# Designing an antibody against a Streptomyces LuxR-family regulator

Target, a LuxR-family protein or one domain of it: MLRSSEEIKTAIVKLLSQGYDDKVVAKRLGISLRTFQPHLADIMRRIGARNRLHAGYLLRDLDISHEKAVEQQER

Starting antibody Fv: VH: QVQLVQSGAELKKPGSSVKVSCKASGYTFKSYFINWVKQAPGQGLEWIGRILTGNGDTHYNQDFKDKATLTVDKSTNTAYMELSSLRSEDTAVYYCARGGITPGMDWGQGTLVTVSS VL: DIQMTQSPSTLSASVGDRVTITCKASENIDNDVSWYQQKPGKAPKLLIYGASNLQTGVPSRFSGSGSGTDFTLTISSLQPDDFATYYCGQDYKLPYTFGQGTKVEVK

Binder residues are marked HC (heavy chain) or LC (light chain), and unmarked residues belong to the target. Numbering runs sequentially along each chain.

The site includes a charged helical patch (D42, R45, R46), a largely hydrophobic stretch (H54, Y57, L58, L62) and the loop from D63 to Q72. Initially, LC CDR3 and CDR1 meet the charged patch, HC CDR2 covers the hydrophobic stretch, and HC CDR1 hydrogen-bonds to D63. All structures and binding effects here are computed, not observed.

## 1. HC R98Q, HC I101E and LC Y49K

How do these substitutions affect the favourability of binding? It is predicted to fall sharply, so the starting design remains the incumbent.

HC I101 originally rests against R46 and I64, LC Y49 lies against H66 and E67, and HC R98 grazes V70. The candidate cannot be placed reliably. Charging two packing residues may be costly, but their effects are not separated.

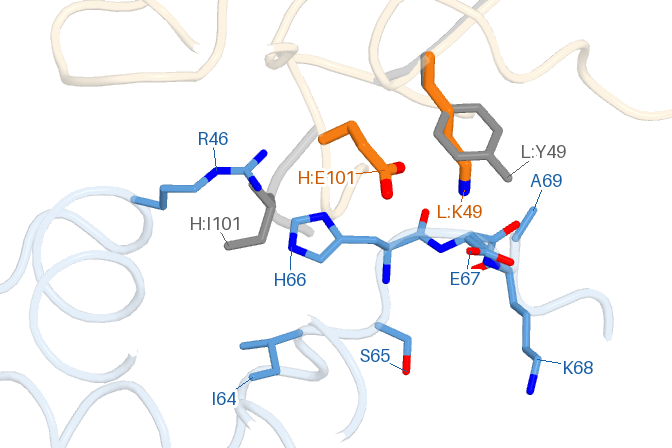
HC I101E and LC Y49K overlaid on the earlier pose near R46, I64, H66 and E67, with old side chains gray, new ones orange and target residues blue. Each close-up shows one of several predicted models, with close polar atoms joined by dashes; the discussion ignores those that don't recur across predictions.

## 2. HC M105Y and LC Y96F

Suppose someone swapped in this pair. Would binding be upgraded? Yes, an upgrade is predicted, and both substitutions carry forward.

Neither old residue has a steady partner. Now HC Y105 packs against H66, while LC F96 brushes R46. Elsewhere, HC Y32 gains a hydrogen bond to E67, HC R50 gains one to the R46 backbone, and HC N55 loses its backbone bond to Y57. An aromatic ring plausibly suits the histidine, though either substitution could be responsible.

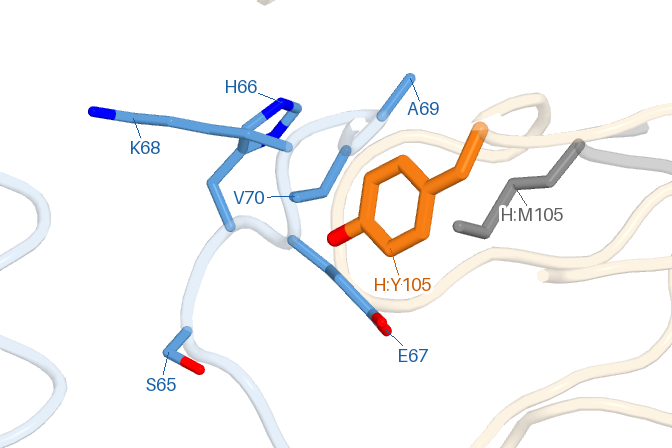
HC M105Y beside the target loop from S65 to V70.

## 3. HC K30I, HC S31G and HC Y105S

Is this trio expected to increase affinity? No, a large decrease is expected, and the incumbent stays.

In the incumbent, HC K30 forms a salt bridge with D61, HC S31 pairs backbones with D63, and HC Y105 meets H66. No dependable pose emerges for the candidate. The lost charge, the lost ring or glycine's flexibility could each contribute.

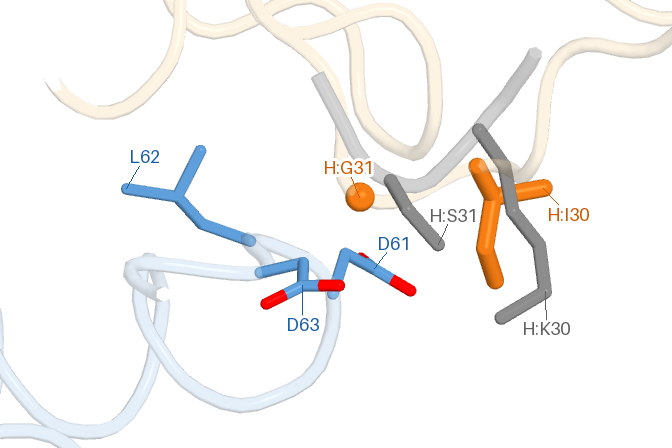
HC S31G and HC K30I overlaid on the earlier pose near D61, L62 and D63.

## 4. HC S31M

Is binding lost with HC S31M alone? Yes, predicted binding declines steeply, and serine is retained.

Methionine could in principle keep the backbone hydrogen bond to D63, yet the candidate finds no convincing placement. Small, polar serine may support a local fit that the longer side chain disturbs.

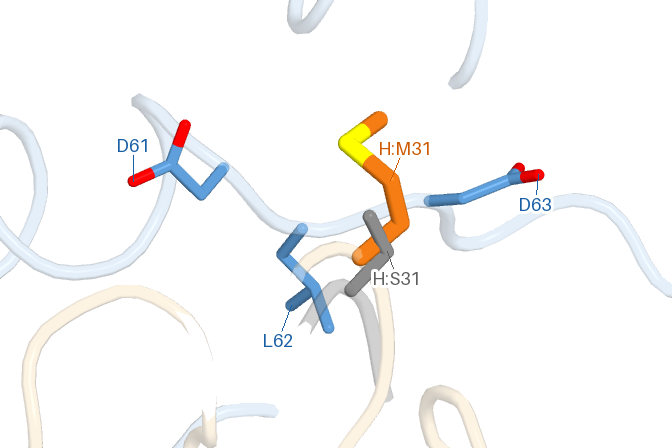
HC S31M beside D61, L62 and D63.

## 5. HC D57E, HC I101L and LC N53K

What happens to the favourability of binding with these three? It goes up in the prediction, making this candidate the incumbent.

HC E57 keeps aspartate's hydrogen bond to H54 and its contact with L58, and adds packing against H54, perhaps through longer reach. HC L101 meets R46 and I64 as isoleucine does, and LC position 53 has no steady partner before or after. The gain, which belongs to the set, comes despite losing the HC K30 bridge to D61 and the HC H59 bond to G48.

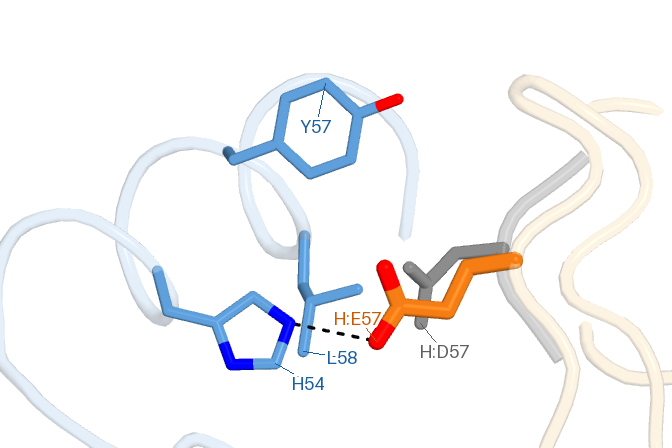
HC D57E beside H54, Y57 and L58.

## 6. HC G100P, HC Y105F and LC F96H

Would swapping these in be an upgrade? No, the modelled result is a major downgrade, and none is kept.

Beforehand, HC G100 skims L62 and D63, HC Y105 rests on H66, and LC F96 grazes R46. Afterwards the pose shifts, none of the three holds steady contact, and HC L101 leaves I64. Proline may reshape HC CDR3, though it is not tested alone.

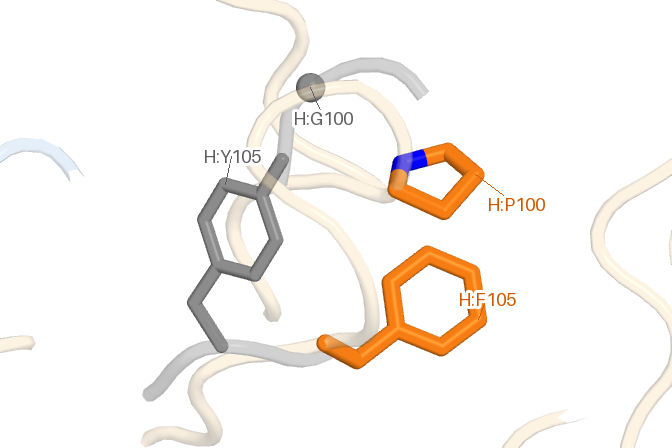
HC Y105F and HC G100P, with the old binder overlaid on the new pose.

## 7. LC D32Y

Should LC D32Y increase affinity? Yes, an increase is expected, and this candidate takes over as incumbent.

Aspartate forms salt bridges with R45 and R46 but sits near the negative D42. Tyrosine gives up those bridges, keeps the packing on R46, adds packing on D42, and hydrogen-bonds to K9 and D42. A neutral, polar ring seems to suit this patch of mixed charges better than an acid does.

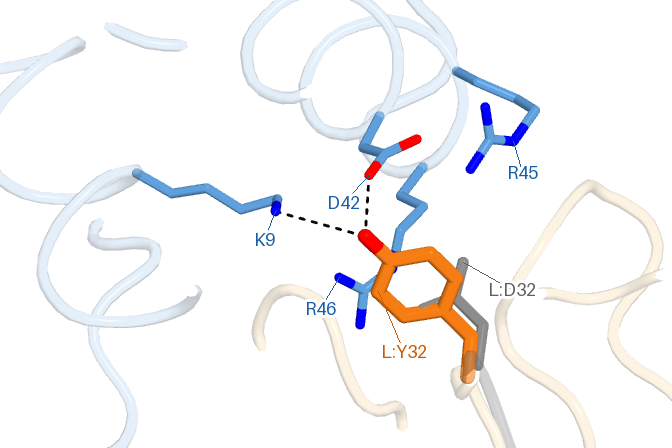
LC D32Y among K9, D42, R45 and R46.

## 8. HC H59R, HC Y105R and LC D30G

Is binding lost with this combination? Yes, computed binding declines, so the incumbent stands.

HC R105 trades packing on H66 for a hydrogen bond to it and a salt bridge with E67, while LC G30 removes an acid near D42. HC R59 turns a light touch into a hydrogen bond to the G48 backbone but approaches the target's positive R50. That repulsion and hydrogen bonds lost elsewhere, including LC Y32 to K9, may outweigh the gains.

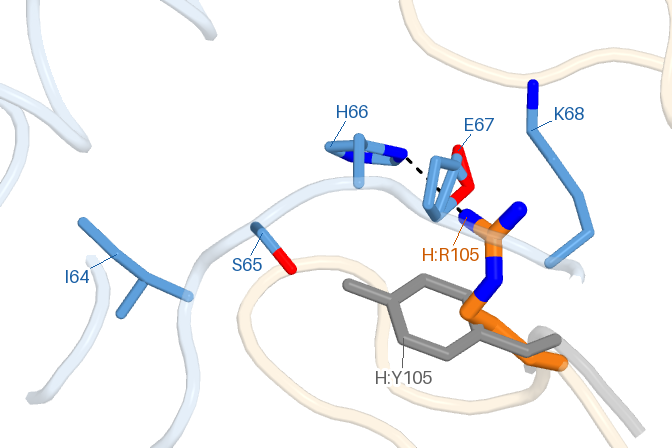
HC Y105R beside the target loop around H66 and E67.

## 9. HC L101F

How does HC L101F affect the favourability of binding? It is predicted to go down, and leucine stays.

Phenylalanine keeps leucine's contacts with R46 and I64 and also reaches I43 and I47. Meanwhile, E67 gains a salt bridge with HC R98 but lies near the like-charged HC D106. These contacts do not clearly explain the decline, though the ring may crowd the site.

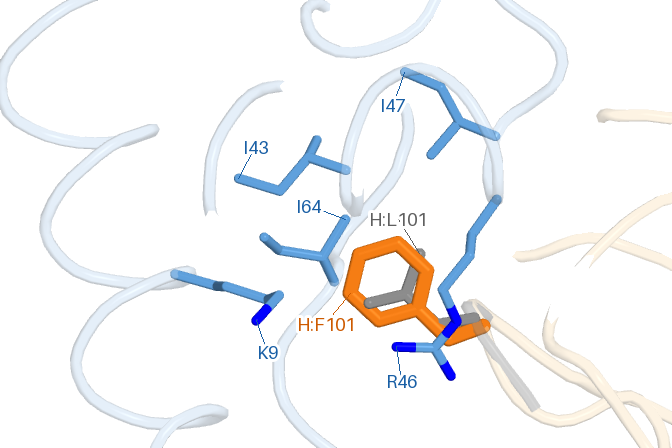
HC L101F among I43, R46, I47 and I64.

## 10. HC F33Y and HC E57P

Suppose both were swapped in. Would that be an upgrade? No, a severe downgrade is predicted, and both are dropped.

HC Y33 rests on L62 just as phenylalanine does. HC P57 contacts Y57 and L58 but loses glutamate's hydrogen bond and packing with H54. New hydrogen bonds elsewhere apparently fail to compensate. Losing H54 is a plausible cause, although the added hydroxyl may also matter.

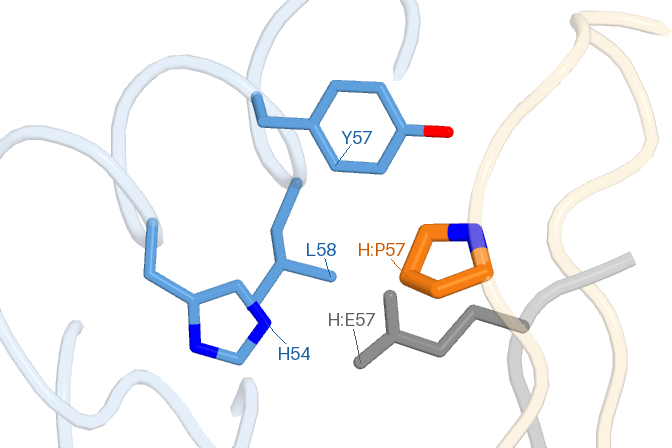
HC E57P beside H54, Y57 and L58.

## 11. HC F33A and HC G54Y

Is this pair expected to raise affinity? No, a steep drop is expected, leaving the incumbent in place.

In the incumbent, HC F33 covers L62 and HC G54 just reaches D61. The candidate has no trustworthy pose, so explanations are tentative: alanine removes hydrophobic surface, and tyrosine may not fit where glycine sits.

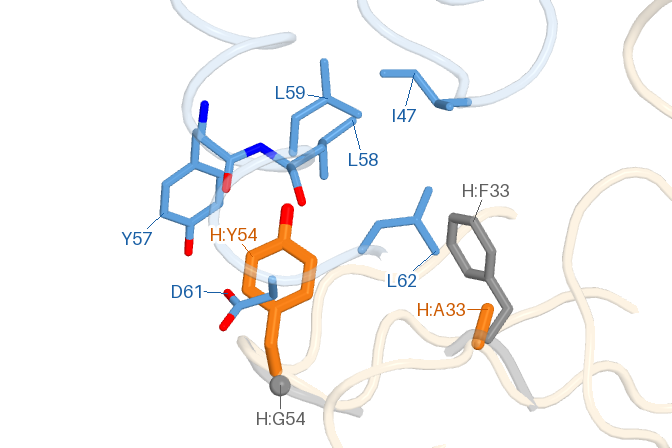
HC G54Y and HC F33A overlaid on the earlier pose near L58, D61 and L62.

## 12. HC N55R

Is binding lost with HC N55R? No, it is predicted to be roughly preserved, but the incumbent is not displaced.

Arginine keeps asparagine's packing on Y57 and adds a salt bridge with D61, which HC K30 also bridges again. However, it approaches the positive R60, so attraction and repulsion may cancel.

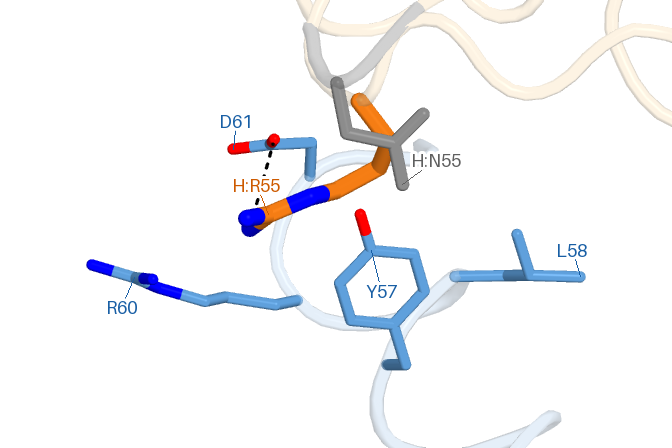
HC N55R beside Y57, R60 and D61.

## 13. HC N55Y, HC E57N and HC G99L

How does the favourability of binding respond to these substitutions? It falls greatly in the prediction, and none carries forward.

The incumbent's HC N55 lies against Y57, HC E57 engages H54 and L58, and HC G99 has no steady partner. The candidate's placement is too uncertain to give new contacts. A disturbed H54 contact or crowding within HC CDR3 could be involved.

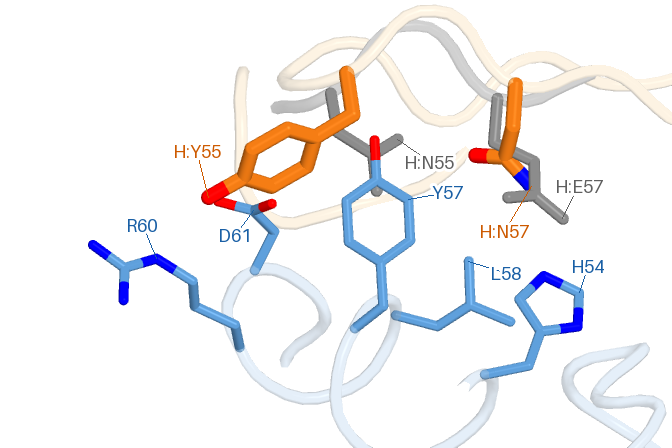
HC N55Y and HC E57N overlaid on the earlier pose near H54, Y57 and L58.

## 14. LC Y92K

Would swapping in LC Y92K upgrade binding? No, it is a predicted downgrade, and tyrosine remains.

Both residues pack against R45 and hydrogen-bond to it through their backbone. Lysine also puts a positive charge beside that arginine, which probably accounts for the penalty.

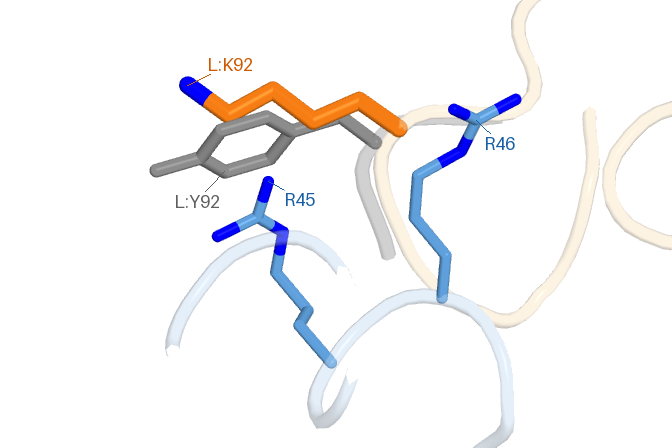
LC Y92K beside R45 and R46.

## 15. LC Y49H

Is LC Y49H expected to increase affinity? No, little change is expected, and the incumbent is kept.

This framework tyrosine rests on H66. Histidine instead hydrogen-bonds to E6 and packs against E6 and K68, while LC Q55 loses its bond to H66. The exchange appears about even.

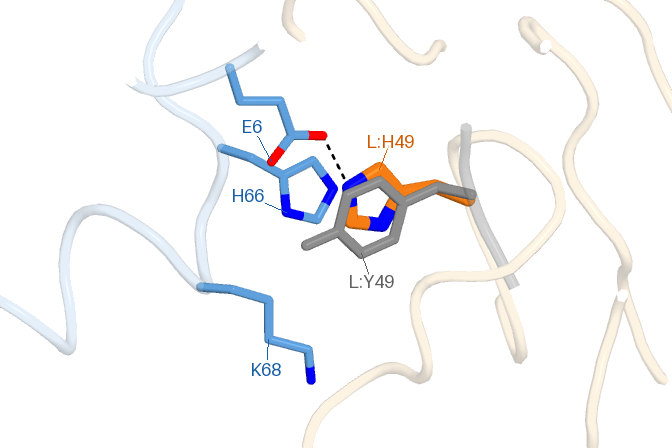
LC Y49H among E6, H66 and K68.

## What the target wants

Candidate 7 is the best overall, with predicted binding far better than the starting design's. It carries HC D57E, HC I101L, HC M105Y, LC D32Y, LC N53K and LC Y96F.

Final sequence: VH: QVQLVQSGAELKKPGSSVKVSCKASGYTFKSYFINWVKQAPGQGLEWIGRILTGNGETHYNQDFKDKATLTVDKSTNTAYMELSSLRSEDTAVYYCARGGLTPGYDWGQGTLVTVSS VL: DIQMTQSPSTLSASVGDRVTITCKASENIDNYVSWYQQKPGKAPKLLIYGASKLQTGVPSRFSGSGSGTDFTLTISSLQPDDFATYYCGQDYKLPFTFGQGTKVEVK

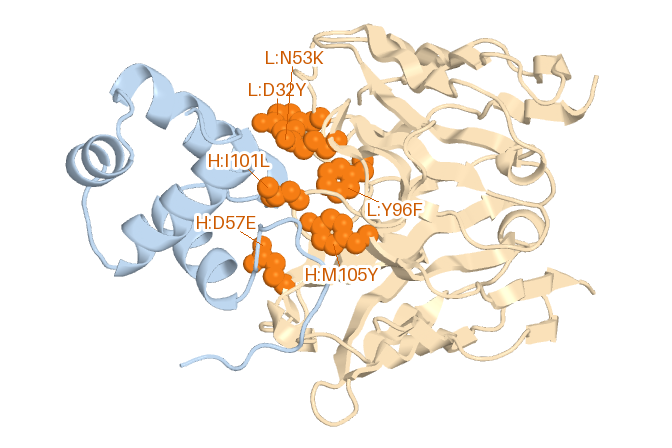
The final complex, with the target pale blue, the binder pale orange and side chains that differ from the start as orange spheres.

At the charged patch, the predictions favour neutral aromatics: LC Y32 against K9, D42 and R46, the only gain traced to a single substitution, and LC Y92 against R45. LC D91 supplies a salt bridge to R46, and aliphatic HC L101 packs against R46 and I64.

Along the hydrophobic stretch, the favoured design places HC F33 and HC L52 on the target's leucines, with HC E57 hydrogen-bonding to H54. At the loop, it keeps small HC S31 paired with the D63 backbone and sets the HC Y105 ring against H66.

The predictions argue against methionine at HC 31, phenylalanine at HC 101 and lysine at LC 92. Introducing prolines or replacing loop glycines also fares poorly, though only combinations test this. Extra contacts alone do not ensure better predicted binding, especially when they bring like charges together.